# Mutating a minibinder against a bacterial MmcB-related protein

The target is the bacterial DNA repair protein MmcB-related protein, possibly a single domain of it.

Target sequence: MAILSIHNDSPLIDGRQSQRAMMVRRGIQRYLHEMRHAVLPELTLASGRRADLISLSPKGEIWIVEIKTSIEDFRVDRKWPDYRIHSDRLFFATHAGVPLDIFPEECGLLLSDGYDAEMIRDAPEHRLPAATRKSVSLNFARVAAQRLMLAEWSADRAGDTSPNMREIVSGSLDGES

Starting binder: MTYEEVAKLAFEEAKELGELQQIAVLKIYRRLLKENGFKATGIEIAVIHKPLYEKYMKEENAK

Structure prediction before any mutation:
């Protein structure tokens, strides 16, 4: 270790990209919810990759949305095609500061400003095999249920200083807050 | 009507509604274009709209 300075670069740049990614994510989550999709952020898929957003449509269609906040953000992701085997439709989502024509035409495109969102281009459908759709949907449901219980236990603990009853504790699998 | 004329109408409708965020105006623009028989794709519409929206916002902010 010859030098203390690191090559991972400025935290301020990373912080701004994180803020923009969360901004876009918030708008897309709202958009998908208004389309009556169930939406989860950061779901780990069977490949080991983690989808920025994954959703289930009212008809059970699985959408993955990958958020890109800059040209470089898109260009360094050489593995985005891997999401196609986990979803019926694959979208990129971005904000107005990114040129929209960098995104491949074989993916859909969503635009968000953190409050509102619009589908600029629909995604072509690449229908999953039935077994794969079942597996993804089960994973989605299990993680959603776990996150809901953890959120309920976090809210209960913040608002209740009494000892947990046995039934409340048994309903919270990992009561972390 | 032209793309620019529809974009101005979209901006004025958005202003009357009190929602001048770019995506809110784009939604109105896309609706008006469809109502007036334009055939452009979503990407084409977004590309056309961005510079027009920025122009009208600059004009509005200069008031």
């Amino acid at each position: 270790m010859a030098i203390l300075s690191i090559h991972n670069d400025s935290p301020l740049i990373d912080g701004r990209q994180s803020q923009r990614a969360m901004m876009v994510r918030r708008g897309i989550q709202r958009y998908l919810h208004e389309m009556r999709h169930a939406v989860l952020p950061e779901l780990t898929l069977a490949s080991g990759r983690r989808a920025d957003l994954i959703s289930l449509s009212p008809k059970g269609e699985i959408w993955i949305v990958e958020i890109k906040t800059s040209i470089e953000d898109f260009r360094v992701d050489r593995k985005w095609p891997d999401y196609r085997i986990h979803s019926d439709r694959l979208f990129f989502a971005t904000h107005a500061g990114v040129p929209l024509d960098i995104f491949p035409e074989e993916c859909g495109l969503l635009l968000s400003d953190g409050y509102d969102a619009e589908m600029i281009r629909d995604a072509p459908e690449h229908r999953l095999p039935a077994a794969t759709r079942k597996s993804v949907s089960l994973n989605f449901a299990r993680v959603a249920a776990q996150r809901l219980m953890l959120a309920e236990w976090s809210a209960d603990r913040a608002g209740d200083t009494s000892p947990n009853m046995r039934e409340i504790v048994s309903g919270s699998l990992d009561g972390e807050s | 009507m032209t793309y620019e004329e529809v974009a101005k109408l979209a901006f004025e409708e958005a202003k009357e509604l009190g929602e001048l965020q770019q995506i809110a105006v784009l939604k109105i623009y896309r609706r008006l274009l469809k109502e007036n028989g334009f055939k452009a794709t979503g990407i084409e519409i977004a590309v056309i709209h961005k510079p027009l929206y920025e122009k009208y916002m600059k004009e509005e902010n200069a008031k």

All structures and binding effects here are model predictions, and experiments might show something different.

## 1. R30M

Binder R30, in helix 2, forms a salt bridge with target E118 and a hydrogen bond to the target's M119 backbone. With methionine, predicted binding is about unchanged, and the starting sequence remains the working design. M30 only grazes those two residues, which suggests the polar links add little net benefit at this stage.

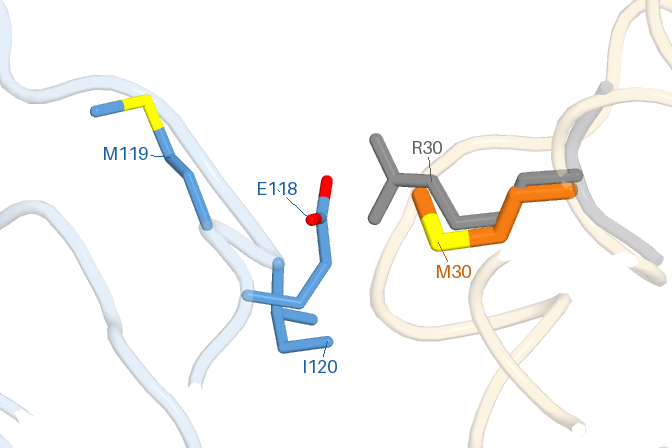
R30M beside target E118 and M119, with the old side chain gray, the new one orange and target residues blue. Throughout, dashed lines are the polar contacts of just the one model drawn; the description keeps to bonds found in a majority of the models.

## 2. A24S+L26D

In binder helix 2, A24 brushes target D116, and L26 brushes target L111 and I120. The mutant is a poorer predicted binder and is dropped. It has no reliable placement, perhaps because aspartate brings a charge close to hydrophobic side chains.

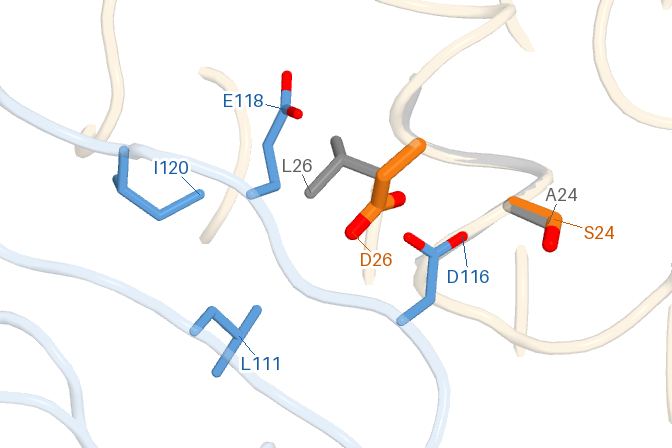
A24S+L26D laid onto the earlier pose, near target L111, D116 and I120.

## 3. K27D+G42L

Binder K27, in helix 2, makes a salt bridge with target D116, a hydrogen bond to the A117 backbone and contact with E118. Binder G42, in helix 3, skims target I120. Predicted binding is reduced, so neither mutation stays. The pose is uncertain; aspartate may repel the acidic target residues, or leucine may lack room.

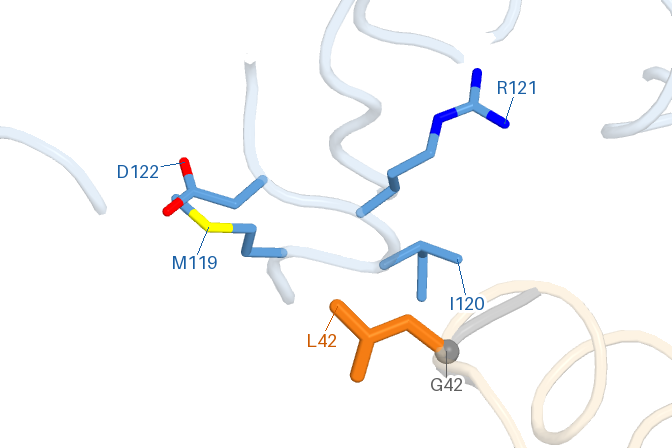
G42L laid onto the earlier pose, near target I120 and R121.

## 4. A7H+I43E

Binder A7, in helix 1, has no lasting target contact, while I43, in helix 3, rests against target I120 and R121. Predicted binding is greatly improved, and this mutant becomes the working design.

E43 keeps that packing and adds a salt bridge with target R121, while H7 still makes no steady contact. Elsewhere, binder Q21 meets target Y115, binder Q22 and I23 gain backbone hydrogen bonds to target D113, and binder K50 loses its hydrogen bond to the target's A96 backbone. The new charge pair is a plausible cause, but neither mutation is tested alone.

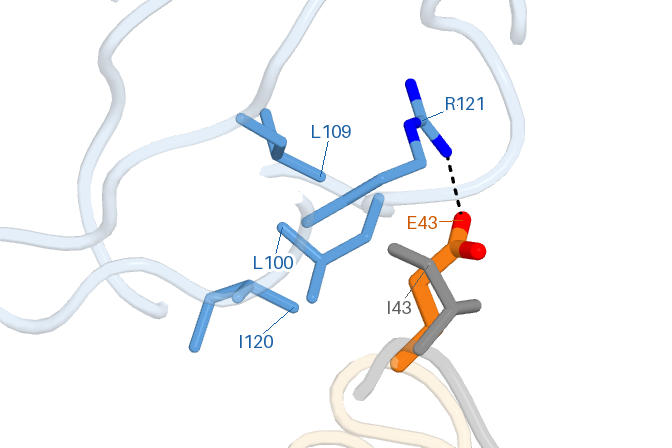
I43E beside target I120 and R121.

## 5. G42S+E43L

Binder G42 lightly touches target I120, and its neighbor E43 pairs with target R121. This mutant is a far poorer predicted binder and is set aside. No dependable pose emerges. Leucine cannot form the salt bridge, which may account for the loss, though serine could contribute.

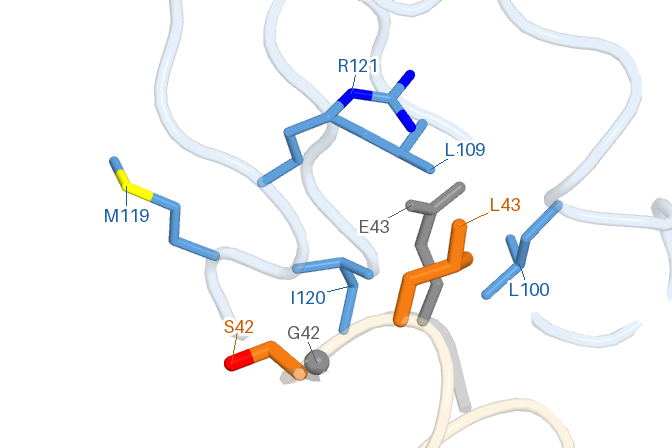
G42S+E43L beside target I120 and R121.

## 6. K27Q+A46D

Binder K27 engages target D116, A117 and E118, while A46, in helix 3, sits against target I120. Predicted binding is sharply reduced, and the working design stands. The new contacts are uncertain. Glutamine removes a charge suited to the acidic stretch, and aspartate adds one beside a hydrophobic residue; either could be costly.

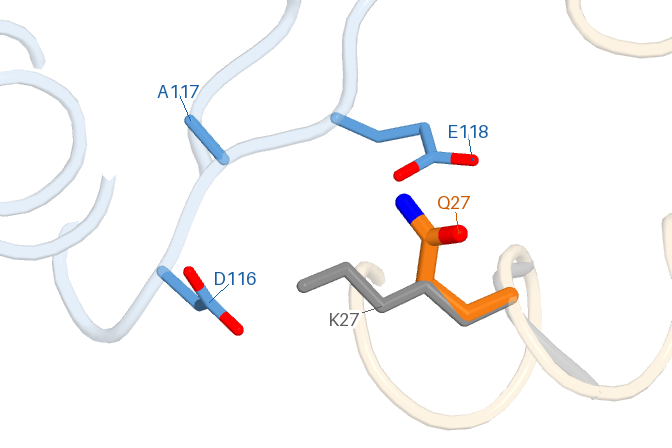
K27Q laid onto the earlier pose, near target D116, A117 and E118.

## 7. I23K+E43F

Binder I23, in helix 2, nestles among target L111–D113 and D116–E118, and binder E43 bridges to target R121. The result is a much poorer predicted binder, which is discarded. It cannot be placed with confidence. Burying lysine's charge and losing the salt bridge are both likely penalties.

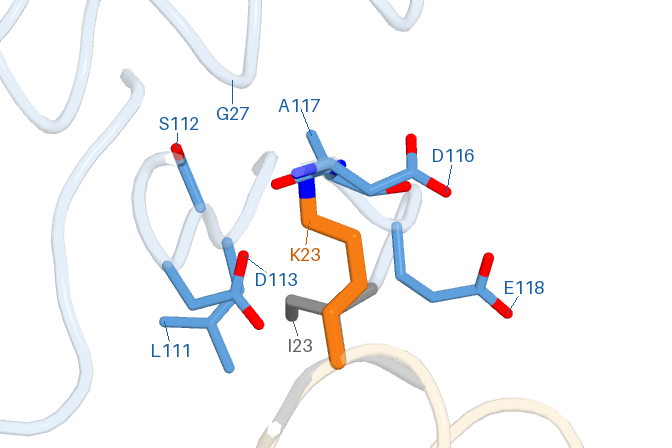
I23K laid onto the earlier pose, near target L111, D113 and A117.

## 8. Q22R+K27Y

Binder Q22, in helix 2, has a backbone hydrogen bond to target D113, and binder K27 bonds with target D116 and A117. Predicted binding is heavily reduced, so both mutations are dropped. The pose is unresolved. Arginine could in principle keep a backbone bond, whereas tyrosine cannot supply lysine's charge, but their effects are not separated here.

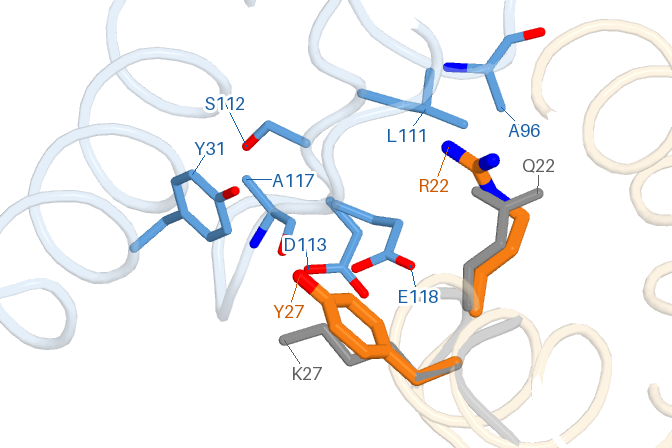
Q22R+K27Y laid onto the earlier pose, near target D113, A117 and E118.

## 9. Q21N+R30E

Binder Q21, in a loop, leans on target Y115, and binder R30 links to target E118 and M119. The pair gives a far poorer predicted binder and is not kept. No trustworthy pose is found. Glutamate probably repels target E118, and the shorter asparagine may fall short of the tyrosine.

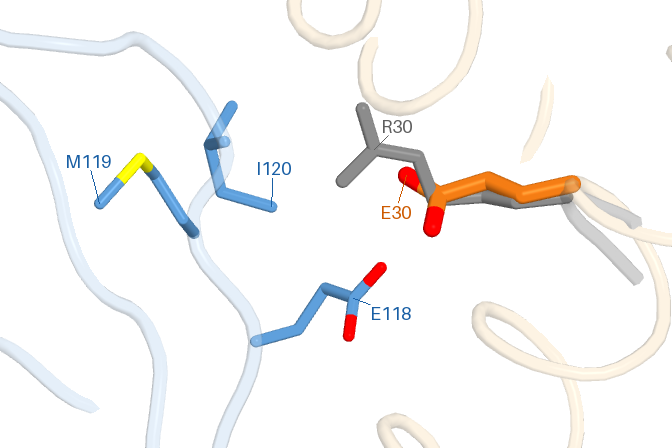
R30E beside target E118 and M119.

## 10. R30M

Binder R30 still bonds with target E118 and M119, and its replacement now comes on top of A7H+I43E. This time predicted binding is greatly reduced, and arginine stays. The mutant has no reliable pose. Since the same mutation is neutral in the starting design, the value of these bonds seems to depend on the rest of the binder.

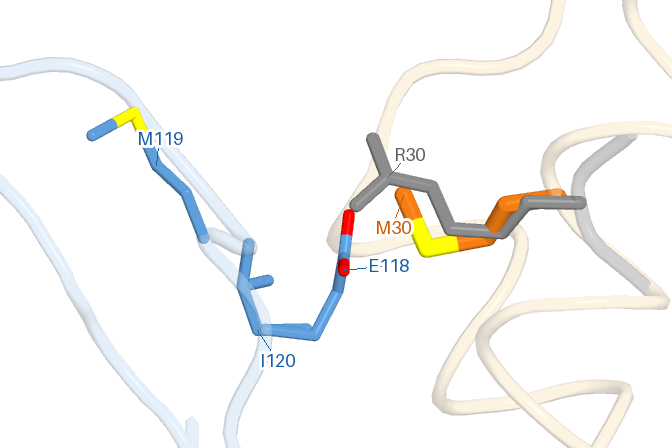
R30M beside target E118, M119 and I120.

## 11. A46K+K50R

In binder helix 3, A46 contacts target I120, and K50 contacts target A96. Predicted binding is strongly reduced, leaving the working design as it is. Placement is uncertain. A long, charged lysine may fit badly against target I120, although the bulkier end of arginine could also interfere.

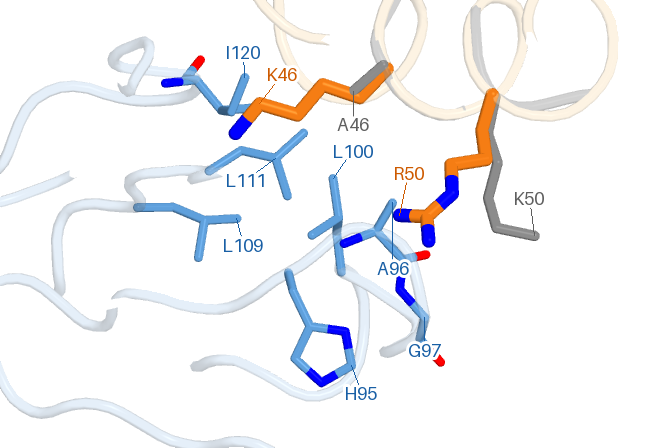
A46K+K50R laid onto the earlier pose, near target A96, L100 and I120.

## 12. R30F+K50R

Binder R30 holds target E118 and the M119 backbone, while binder K50 rests on target A96. A much poorer predicted binder results, and neither mutation is retained. Its contacts cannot be read reliably. Phenylalanine's inability to make arginine's polar bonds may matter, but K50R may share responsibility.

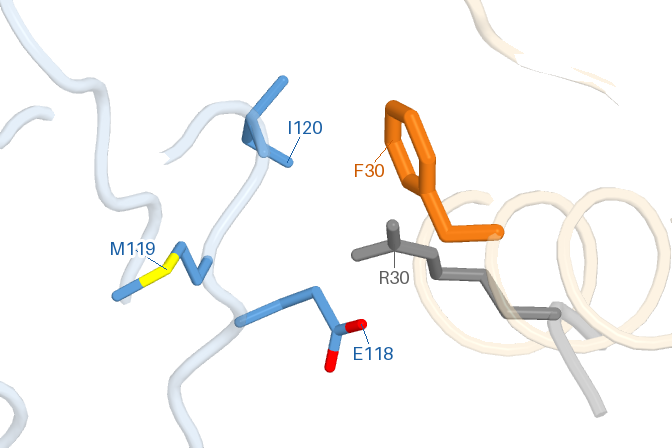
R30F beside target E118 and M119.

## 13. Q22Y

Binder Q22 meets the target through a backbone hydrogen bond to D113. The tyrosine mutant is a better predicted binder and becomes the working design. Y22 preserves that bond and now lies against target A96 and D113. Its broad ring probably covers surface that glutamine leaves open.

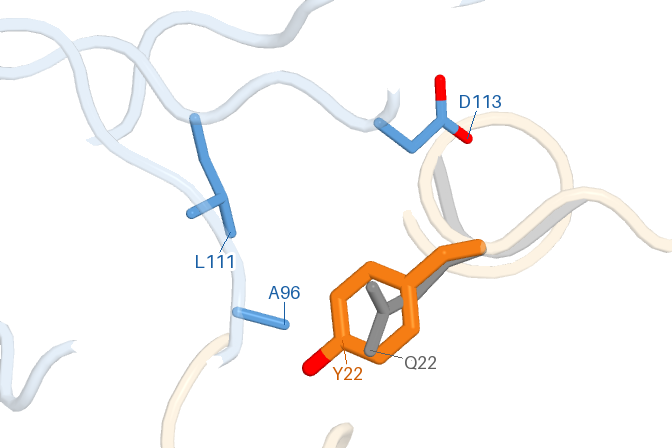
Q22Y beside target A96, L111 and D113.

## 14. E19R+R30M

Binder E19, in a loop, has no persistent target contact, and binder R30 bonds with target E118 and M119. Predicted binding is improved, so both mutations join the working design.

M30 stays against target E118 but loses both polar bonds. Binder K27 now meets E118 through a salt bridge in place of packing, and binder I23 loses contact with it. Binder R19 sits near the target's own R30, a like charge. These contacts do not readily explain the gain, though K27 may compensate for the missing arginine.

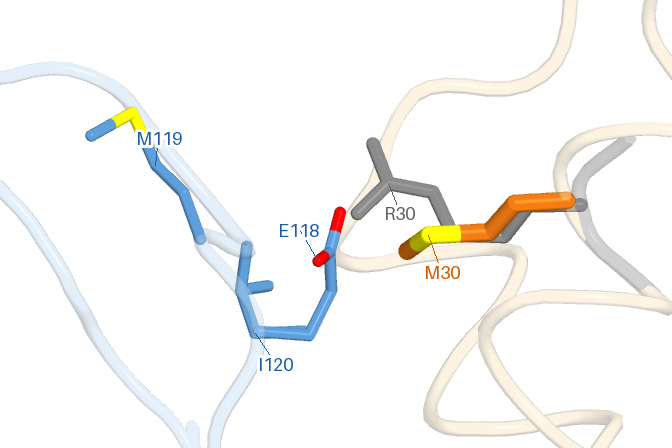
R30M beside target E118, M119 and I120.

## 15. Q21D+K27L

Binder Q21 lies against target Y115, and binder K27 ties together target E118 and the A117 backbone. Predicted binding is greatly reduced, and the mutant is discarded. The pose is doubtful. Leucine can make neither of lysine's side-chain bonds, and aspartate may be unwelcome near the target's acidic loop.

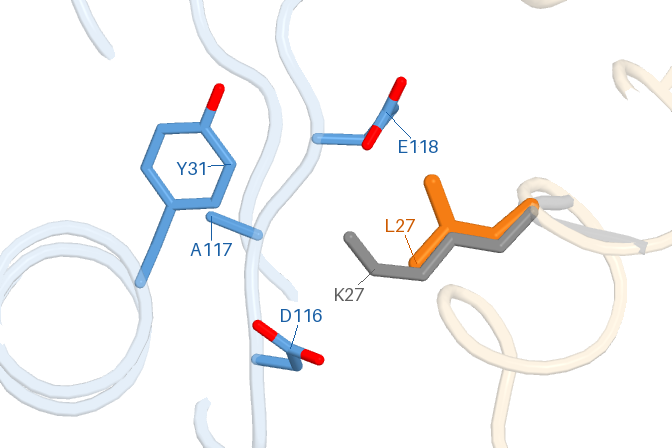
K27L laid onto the earlier pose, near target A117 and E118.

## 16. A46M

Binder A46 now only brushes target L100 and I120. Methionine makes a poorer predicted binder, so alanine stays. M46 reaches target L100, L111 and I120, and binder Y22 gains contact with L111, but binder E43 loses its packing against I120. The extra bulk may displace helix 3 enough to outweigh the added contacts.

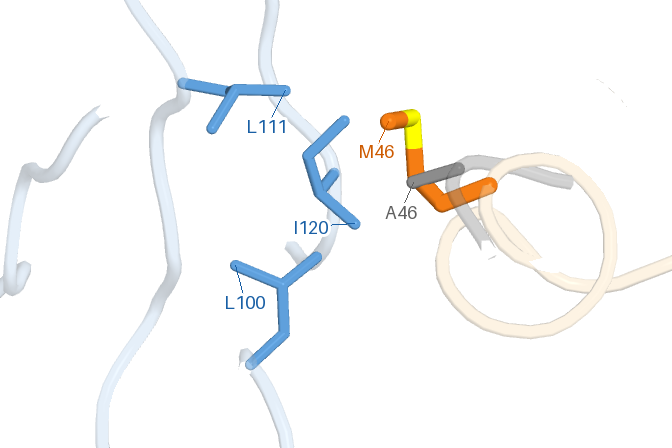
A46M beside target L100, L111 and I120.

## 17. K27F+E43K

Binder K27 and E43 form salt bridges with target E118 and R121, respectively. With both replaced, predicted binding is sharply reduced, and the working design is kept. No convincing pose remains, plausibly because both bridges are impossible and the new lysine faces a positive charge.

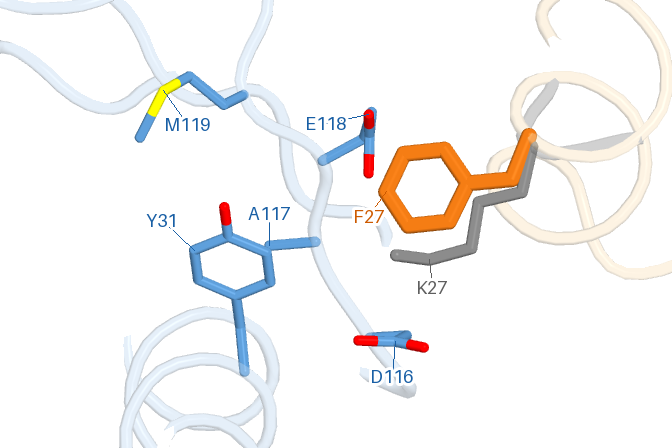
K27F laid onto the earlier pose, near target D116, A117 and E118.

## 18. I23R

Binder I23 fits among target L111–D113, D116 and A117, with a backbone hydrogen bond to D113. The arginine mutant is a far poorer predicted binder and is dropped. Its placement is unreliable. Despite the nearby aspartates, this spot appears to need a compact hydrophobic side chain, consistent with the I23K+E43F result.

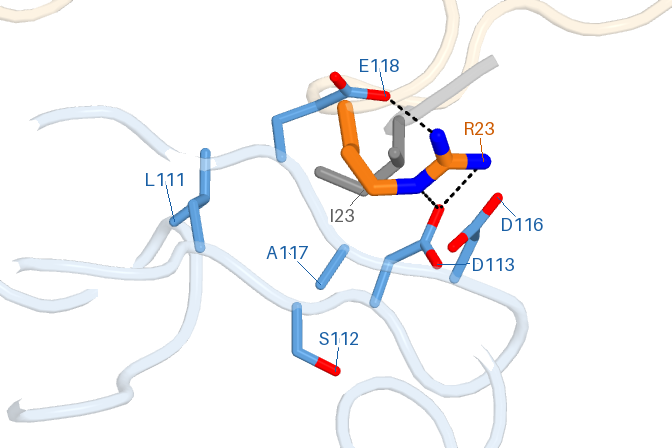
I23R beside target L111, D113, D116 and A117.

## The final design

The best design is mutant 14, which carries A7H+E19R+Q22Y+R30M+I43E. It is a far better predicted binder than the start, with a confidently modelled interface.

Final binder: MTYEEVHKLAFEEAKELGRLQYIAVLKIYMRLLKENGFKATGEEIAVIHKPLYEKYMKEENAK

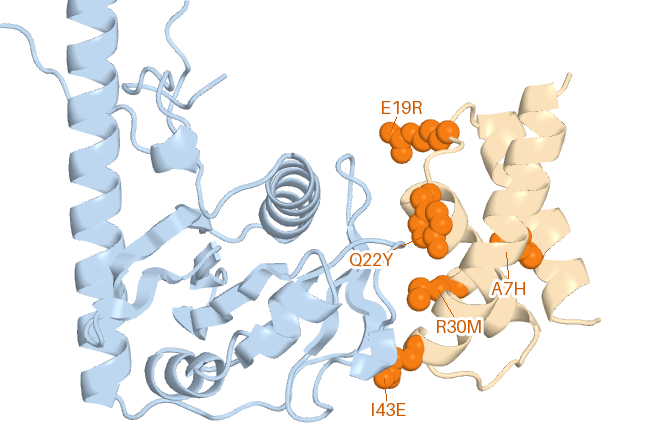
The final complex, with the target pale blue, the binder pale orange and side chains that differ from the start as orange spheres.

## What this target wants from a binder

The predictions favor an interface built mainly on the target's strands and loop from L111 to R121. In binder helix 2, they favor an aromatic ring at 22 against target A96 and D113, a compact hydrophobic residue at 23, and lysine at 27 facing target A117 and E118. Every mutant that replaces K27 has reduced predicted binding, although each carries a second mutation. Binder Q21 adds contact with target Y115, and binder L26 with target E118.

In binder helix 3, the favored arrangement has glutamate at 43 opposite target R121, a small alanine at 46, and lysine at 50 against target A96. Back in helix 2, position 30 depends on context: methionine is neutral, very costly or part of an improvement according to the mutations around it.

The predictions argue against long, charged side chains at binder position 23 and extra bulk at 46. Less directly, the paired mutations also warn against charge at 26 or 46 and against giving up the salt bridges at 27 and 43.